User: What surface does this 91-residue minibinder cover on its target, a DUF4912 domain-containing protein from Clostridia?

Target: MGAAENFKIHFELPRSYEENEIVLMVRNPFCLFAYWNLSTEVRYVISKHFNRDWESISLILRLYEIADSGVARCVREVGVAPESRKCYFDNLQPGRSYYASLGIKTPEGEVHQVLHSNRIVTPSIAGIPIWKRATVSAEEVSKEKYYGYEERLDFFSFS

Starting binder: MSKPDRLLIKLKRLVAQIPEGDDKFKMTIDSAPVESAMKRNQRVFNLSQTNGEKAEKYYKLYLKNRKGIIKTLRIYIAESKRYIKKHAAEQ

Backbone model:
């Protein structure tokens, strides 16, 4: 029962179009990578609710910085195409906590948040000479999958 | 059948009872990431059973996630019941 499903998942996993999630990963101390998906069913429900083709739905991606107090503030907001599934956030601060959200912009201008990512911390560069900082970025990008994996598994962050 | 699974089934049944409109849309959209989170947490549980070096870490994470999932499902169940009651009073 589990083995057959696990086996099938291994061979079909390159795109999980049925999971509703957004994941943040560290690219380097100044850059995060976001990947997300909305399932076919959720896209259908959204499209029917607004009486609009999916291609015309307005999606808003937000990045929040979490202060030591636990208070989050929106530091980036960008409209993304309905078919988009990834985004980079550049020019961030090292050693800071972030999470992302994906929302739908209603015709009335409100944003209905749908997906909330894991929380992640950009690497610190304390003690790294300025001339080495770009090199640290490249090294951490090479660990991209592993570096973000465990943070991805901690997906409940209630504000 | 696990407790989160039973709660998700209950939630889906309640959401189906909400009349078409903004309230049903909200609960439908809000519940979908919770179902995906449950699938991810099953993978965390599986890692706790197969990764000897990190087994304890994954099991603790599994339990933390499970607690959050149950809390969220209960909140959404209560909210869905309020929507059902609200719409019944409007009729």
């Amino acid at each position: 029962m589990g083995a057959a499903e696990n086996f099938k998942i291994h061979f079909e996993l390159p795109r999980s179009y049925e999971e509703n999630e957004i994941v943040l990963m560290v690219r380097n101390p100044f850059c995060l990578f976001a990947y997300w998906n909305l399932s076919t069913e959720v896209r259908y429900v959204i499209s029917k609710h607004f009486n609009r083709d999916w291609e015309s739905i307005s999606l808003i991606l937000r990045l929040y910085e979490i202060a030591d107090s636990g208070v989050a503030r929106c530091v980036r907001e960008v409209g993304v195409a309905p078919e988009s599934r990834k985004c980079y956030f550049d020019n961030l601060q090292p050693g800071r906590s972030y999470y992302a959200s994906l929302g739908i912009k209603t015709p009335e201008g409100e944003v209905h948040q749908v997906l909330h990512s894991n929380r992640i911390v950009t690497p610190s560069i304390a003690g790294i000479p300025i001339w080495k900082r770009a090199t640290v970025s490249a090294e951490e990008v090479s660990k991209e999958k592993y570096y973000g994996y465990e943070e991805r598994l901690d997906f409940f962050s209630f504000s | 059948m696990s407790k989160p699974d039973r709660l998700l089934i209950k939630l889906k049944r309640l959401v189906a009872q909400i009349p078409e409109g903004d309230d049903k849309f909200k609960m439908t959209i809000d519940s979908a990431p919770v179902e995906s989170a449950m699938k991810r947490n099953q993978r965390v549980f599986n890692l706790s059973q197969t990764n000897g070096e990190k087994a304890e870490k994954y099991y603790k994470l599994y339990l933390k996630n499970r607690k959050g999932i149950i809390k969220t499902l209960r909140i959404y169940i209560a909210e869905s019941k309020r929507y059902i009651k609200k719409h019944a009073a409007e009729q």

Expert: The binder's second helix runs from a target helix bearing Val45, Ile46, His49 and Phe50, across strand residues Val114 and Leu115, to polar Glu19, Asn20 and Glu21. Its second and third helices also meet the target's tail, from Glu150 to Phe158. All structures and effects on binding here are computed, not measured.

User: What happens with Phe25Ser, Lys54Pro, Lys57Met and Gly68Arg together?

Expert: Phe25 rests against the target helix, Lys54 and Lys57 form salt bridges with target Glu150, and Gly68 grazes target Phe156. The variant is predicted to bind far worse than the parent, meaning the best design so far. It has no reliable placement; losing the aromatic ring could be responsible, but no substitution is isolated.

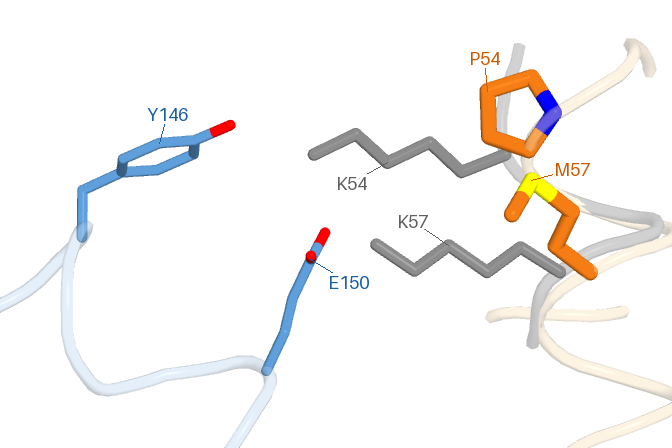
Lys57Met and Lys54Pro on the parent's pose near target Tyr146 and Glu150, with old side chains gray, new ones orange and target residues blue. In every panel, a dashed line is a polar contact in that particular model; the text follows the consensus of the predictions, so the two can differ.

User: And Lys39His?

Expert: Lys39, in the second helix, only brushes target Glu19. The substitution is expected to enhance affinity and is carried forward. His39 lies against Glu19 and hydrogen-bonds to it. Binder Ser36 also gains a bond to Glu19, and these gains may outweigh the salt bridge that binder Arg43 loses there.

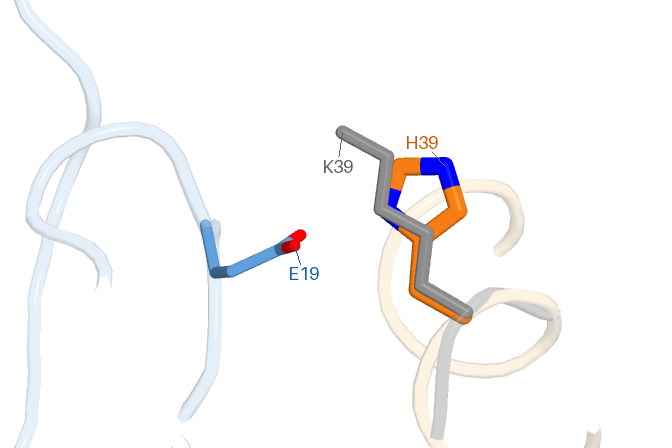
Lys39His beside target Glu19.

User: What about Asn41Ser, Arg43His, Val44Ile and Lys64Arg?

Expert: Asn41 touches target Phe155, Val44 touches target Leu153, Lys64 pairs with target Asp154, and Arg43 now lacks a stable partner. This variant ranks far worse. No dependable arrangement emerges, so disturbed tail contacts are only a possible cause.

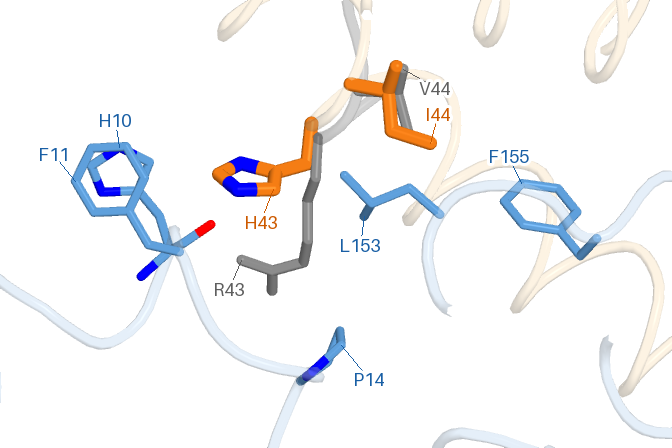
Arg43His and Val44Ile on the parent's pose, near target Pro14, Leu153 and Phe155.

User: How do Ser36Tyr, Ala37Phe, Asn41Trp and Asn65Tyr fare?

Expert: Ser36 hydrogen-bonds to target Glu19 and the Asn20 backbone, while the others all touch target Phe155. The variant is expected to be a much weaker binder. Its placement is uncertain, and these bulky aromatics plausibly overcrowd the interface.

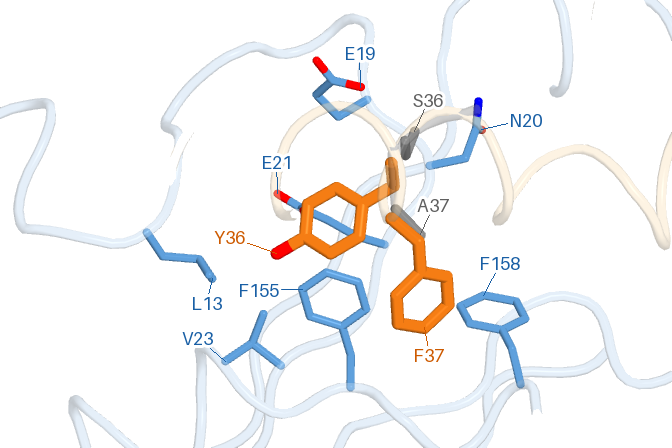
Ser36Tyr and Ala37Phe on the parent's pose, near target Glu19, Asn20 and Phe155.

User: What does Ala32Ile do?

Expert: Ala32, in the second helix, sits against target Asn20. Isoleucine is expected to reduce affinity sharply. The binder has no trustworthy position, perhaps because a branched side chain cannot fit beside that loop.

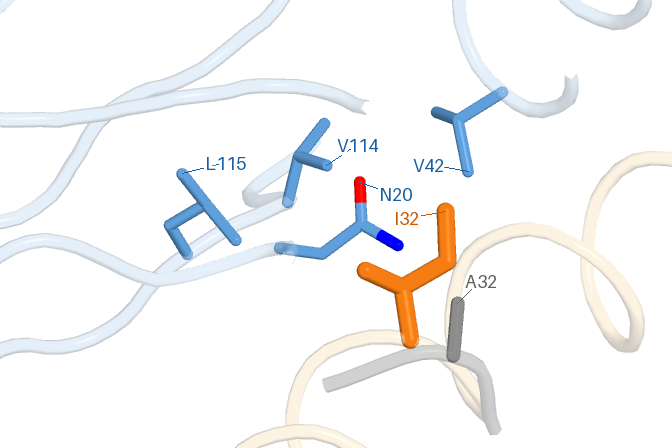
Ala32Ile among target Asn20, Val42, Val114 and Leu115.

User: And Tyr58Asp?

Expert: Tyr58, in the third helix, leans on target Leu153. The variant ranks far worse. Its contacts are unresolved, but aspartate removes hydrophobic surface and may repel nearby target Glu150.

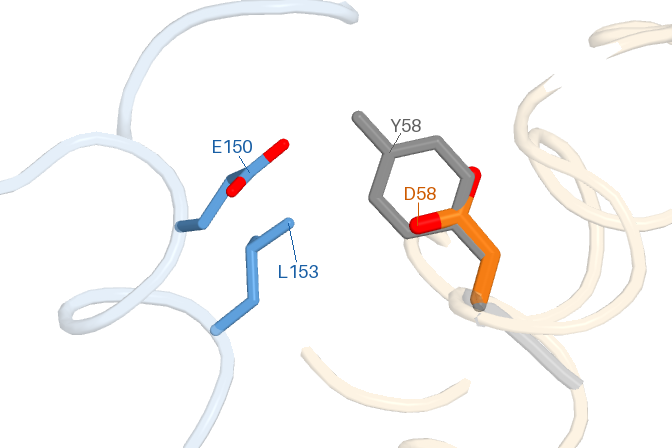
Tyr58Asp on the parent's pose, near target Glu150 and Leu153.

User: What about Asn65Gly?

Expert: Asn65, in the same helix, hydrogen-bonds to the target's Leu153 backbone and touches its Phe155. This variant is predicted to bind much worse, with no clear docking. Glycine cannot make those side-chain contacts and may also loosen the helix.

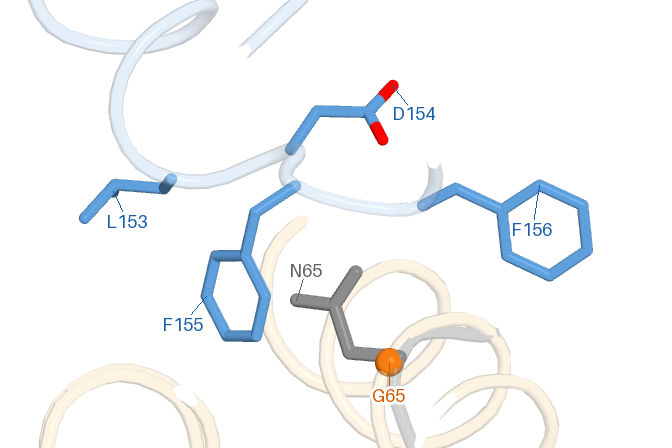
Asn65Gly on the parent's pose, beside target Leu153 through Phe156.

User: How does Ser36Thr compare?

Expert: Ser36 bonds to the target loop at Glu19 and Asn20. Threonine ranks far worse, leaving the binder's position unsettled. It keeps a hydroxyl, so its extra methyl group probably crowds the loop or misdirects that hydroxyl.

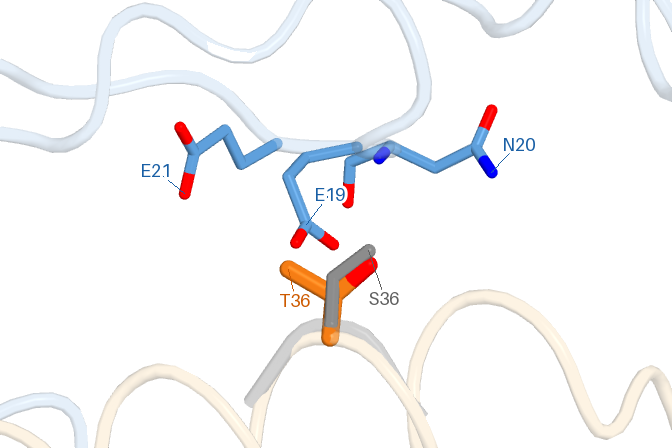
Ser36Thr on the parent's pose, beside target Glu19, Asn20 and Glu21.

User: And Pro33Asn?

Expert: Pro33, within the second helix, contacts target Leu115. The variant is expected to be a stronger binder and becomes the parent. Asn33 hydrogen-bonds to the backbone of target Val114. The binder shifts, restoring its Arg43 salt bridge, while Ile29 leaves target Ile46, Ala32 leaves target Asn20, and Ser36 loses its bond to target Glu19. The new backbone bond, or a more regular helix without proline, may explain the gain.

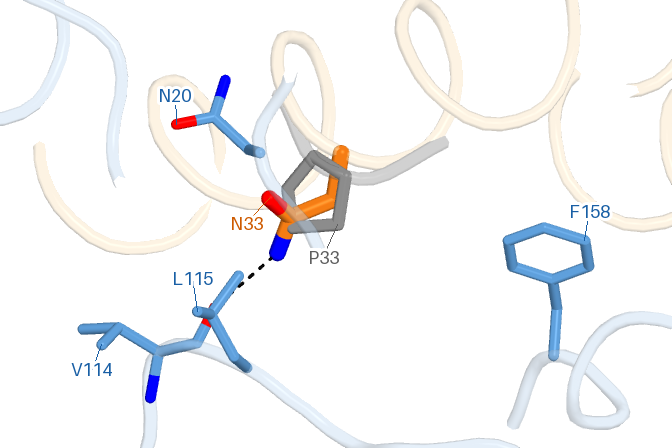
Pro33Asn near target Asn20, Val114 and Leu115.

User: What happens with Ser36Arg?

Expert: Ser36 still nestles against target Glu19 and Asn20, bonding to the latter's backbone. Arginine is expected to reduce affinity greatly. No convincing complex forms, suggesting that limited room matters more than attraction to the neighboring glutamates.

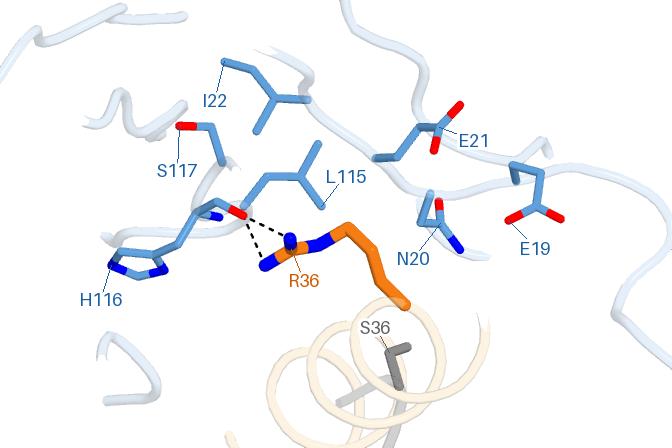
Ser36Arg among target Glu19, Asn20, Glu21 and Leu115.

User: What about Gly21Ile, Asp22Glu, Asn33Leu and Tyr76Phe?

Expert: Loop residue Gly21 skims target His49, Asp22 hydrogen-bonds to it, Asn33 bonds to target Val114, and Tyr76 has no lasting contact. The variant ranks far worse. It docks differently, with Glu22 on target Pro14 and Tyr17, Leu33 on target Val23 and Asn118, and Phe76 on target Phe7. Losing hydrogen bonds that align the helix may contribute.

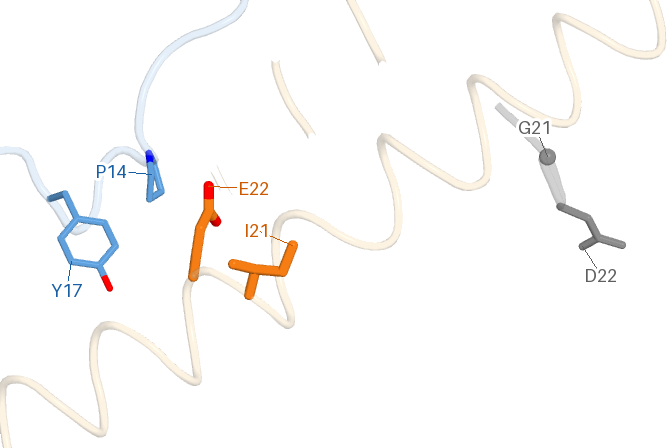
Asp22Glu and Gly21Ile near target Pro14 and Tyr17, with the parent laid onto the new pose.

User: And Arg43Ser?

Expert: Arg43, in the second helix, forms a salt bridge with target Glu19. The variant is predicted to bind worse. Ser43 finds no consistent partner and the binder shifts, so the long, positive side chain probably helps at this acidic spot.

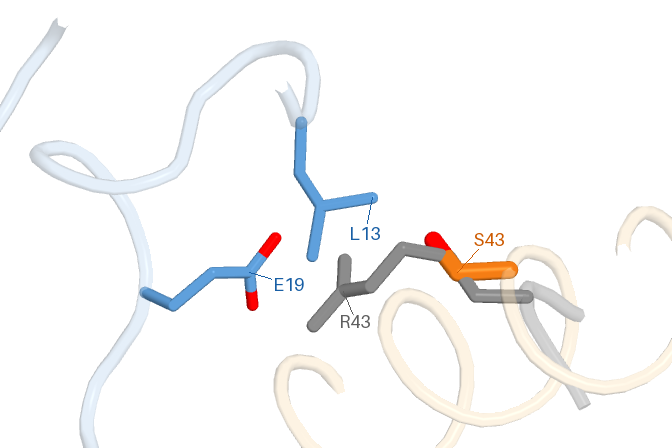
Arg43Ser near target Leu13 and Glu19.

User: What does Lys54Pro do alone?

Expert: Lys54, in a binder loop, pairs with target Glu150. Predicted binding is essentially unchanged, so the parent stays. Pro54 makes no regular contact, while a shift gives binder Ser36 a new hydrogen bond to target Asn20. The salt bridge seems dispensable, which points toward the other substitutions in the earlier Lys54Pro combination, although that parent differs.

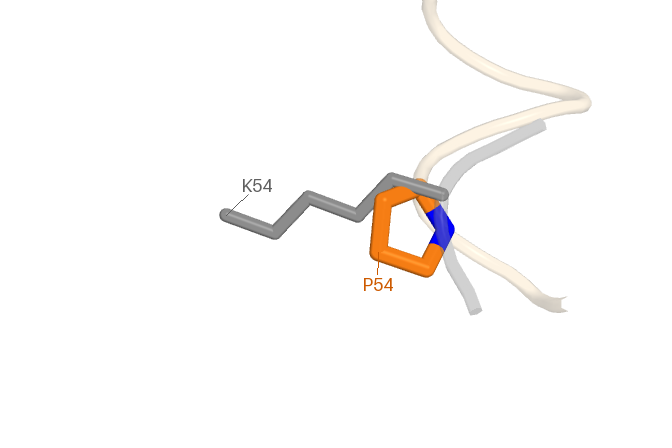
Lys54Pro with the parent laid onto the new pose and no target residue close enough to draw.

User: How about Asp22Asn, Asp30Leu, Tyr76Asn and Ala78Lys?

Expert: Asp22 hydrogen-bonds to target His49; the others have no persistent target contact in this parent. The variant ranks better, and all four substitutions are kept. Asn22 retains the bond, the others remain unengaged, and a shift adds a hydrogen bond from binder Ser36 to target Asn20. Less negative charge might suit a target surface with many glutamates, but the contacts single out no substitution.

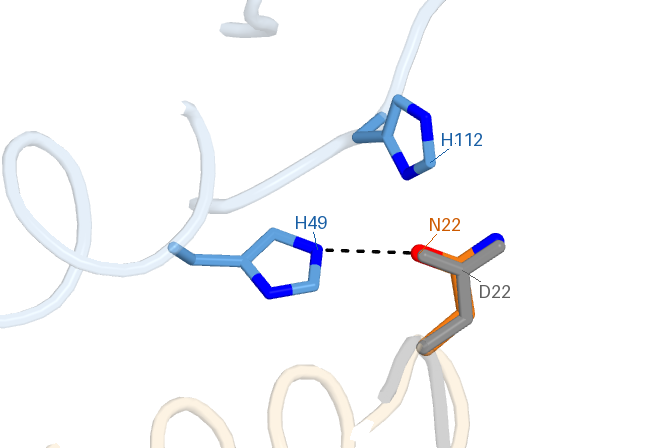
Asp22Asn near target His49 and His112.

User: And Ser36Thr on this parent?

Expert: Ser36 now touches target Glu19 and bonds to both the backbone and side chain of target Asn20. The variant is predicted to bind far worse. Thr36 keeps only the backbone bond, and as the binder shifts, its Arg40 loses a bond to that same backbone. Again, the site seems too tight for anything larger than serine.

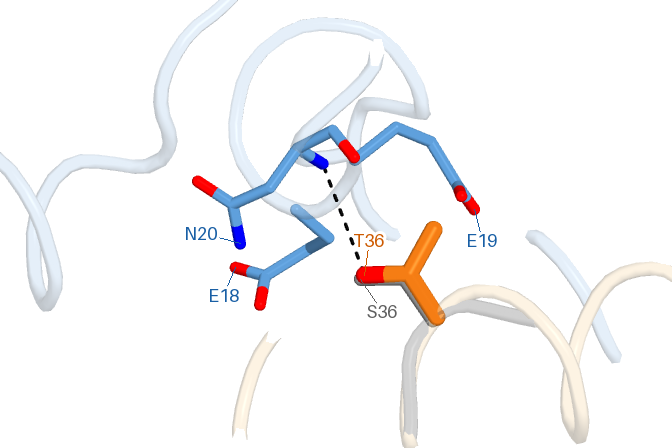
Ser36Thr near target Glu18, Glu19 and Asn20, with the parent laid onto the new pose.

User: What about Ile75Met?

Expert: Ile75, in the third helix, has no sustained contact with the target. The variant ranks about the same and is not kept. The binder shifts, but Met75 is equally unengaged, which likely explains the indifference.

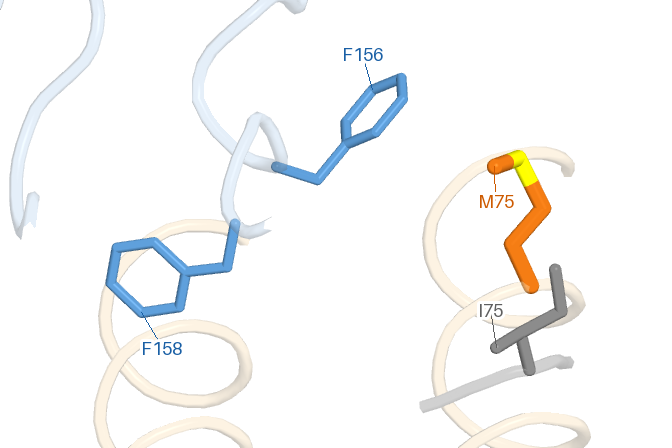
Ile75Met with target Phe156 and Phe158.

User: Which design is best overall?

Expert: The one carrying Asp22Asn, Asp30Leu, Pro33Asn, Lys39His, Tyr76Asn and Ala78Lys. It is expected to be a much stronger binder than the start, and its interface is confidently modelled.

Final binder: MSKPDRLLIKLKRLVAQIPEGNDKFKMTILSANVESAMHRNQRVFNLSQTNGEKAEKYYKLYLKNRKGIIKTLRINIKESKRYIKKHAAEQ

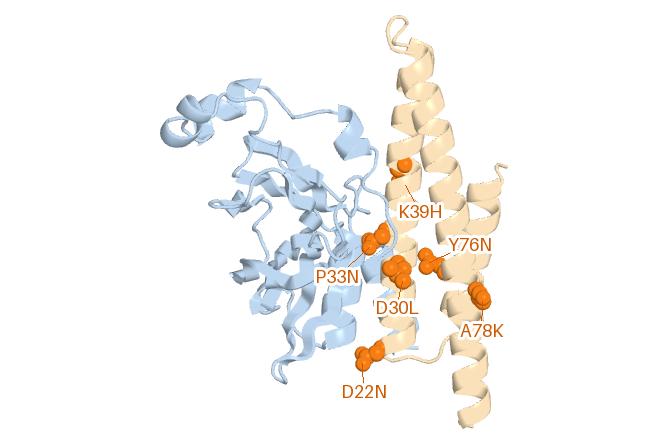
The final complex, with the target pale blue, the binder pale orange and side chains that differ from the start as orange spheres.

User: So what does this target want from a binder?

Expert: The predictions favor an interface carried by the binder's second helix. At one end, aromatic Phe25 covers target Val45, Ile46, His49 and Phe50, while Thr28 and Ile29 offer nonpolar surface to target Val45 and Val114, respectively. Amides flank this patch, with Asn22 bonding to target His49 and Asn33 to the target's Val114 backbone. Farther along, small, polar Ser36 fits against target Asn20, and positive Arg40 and Arg43 pair with target Glu21 and Glu19, respectively.

The predictions disfavor enlarging binder Ala32 or Ser36, or shortening Arg43 to serine. Neither binder His39 nor the target's tail makes steady interface contacts in the final complex. Even so, Lys39His ranks better on an earlier parent, while Tyr58Asp and Asn65Gly rank far worse, so the cautious reading is to keep the binder's His39, Tyr58 and Asn65.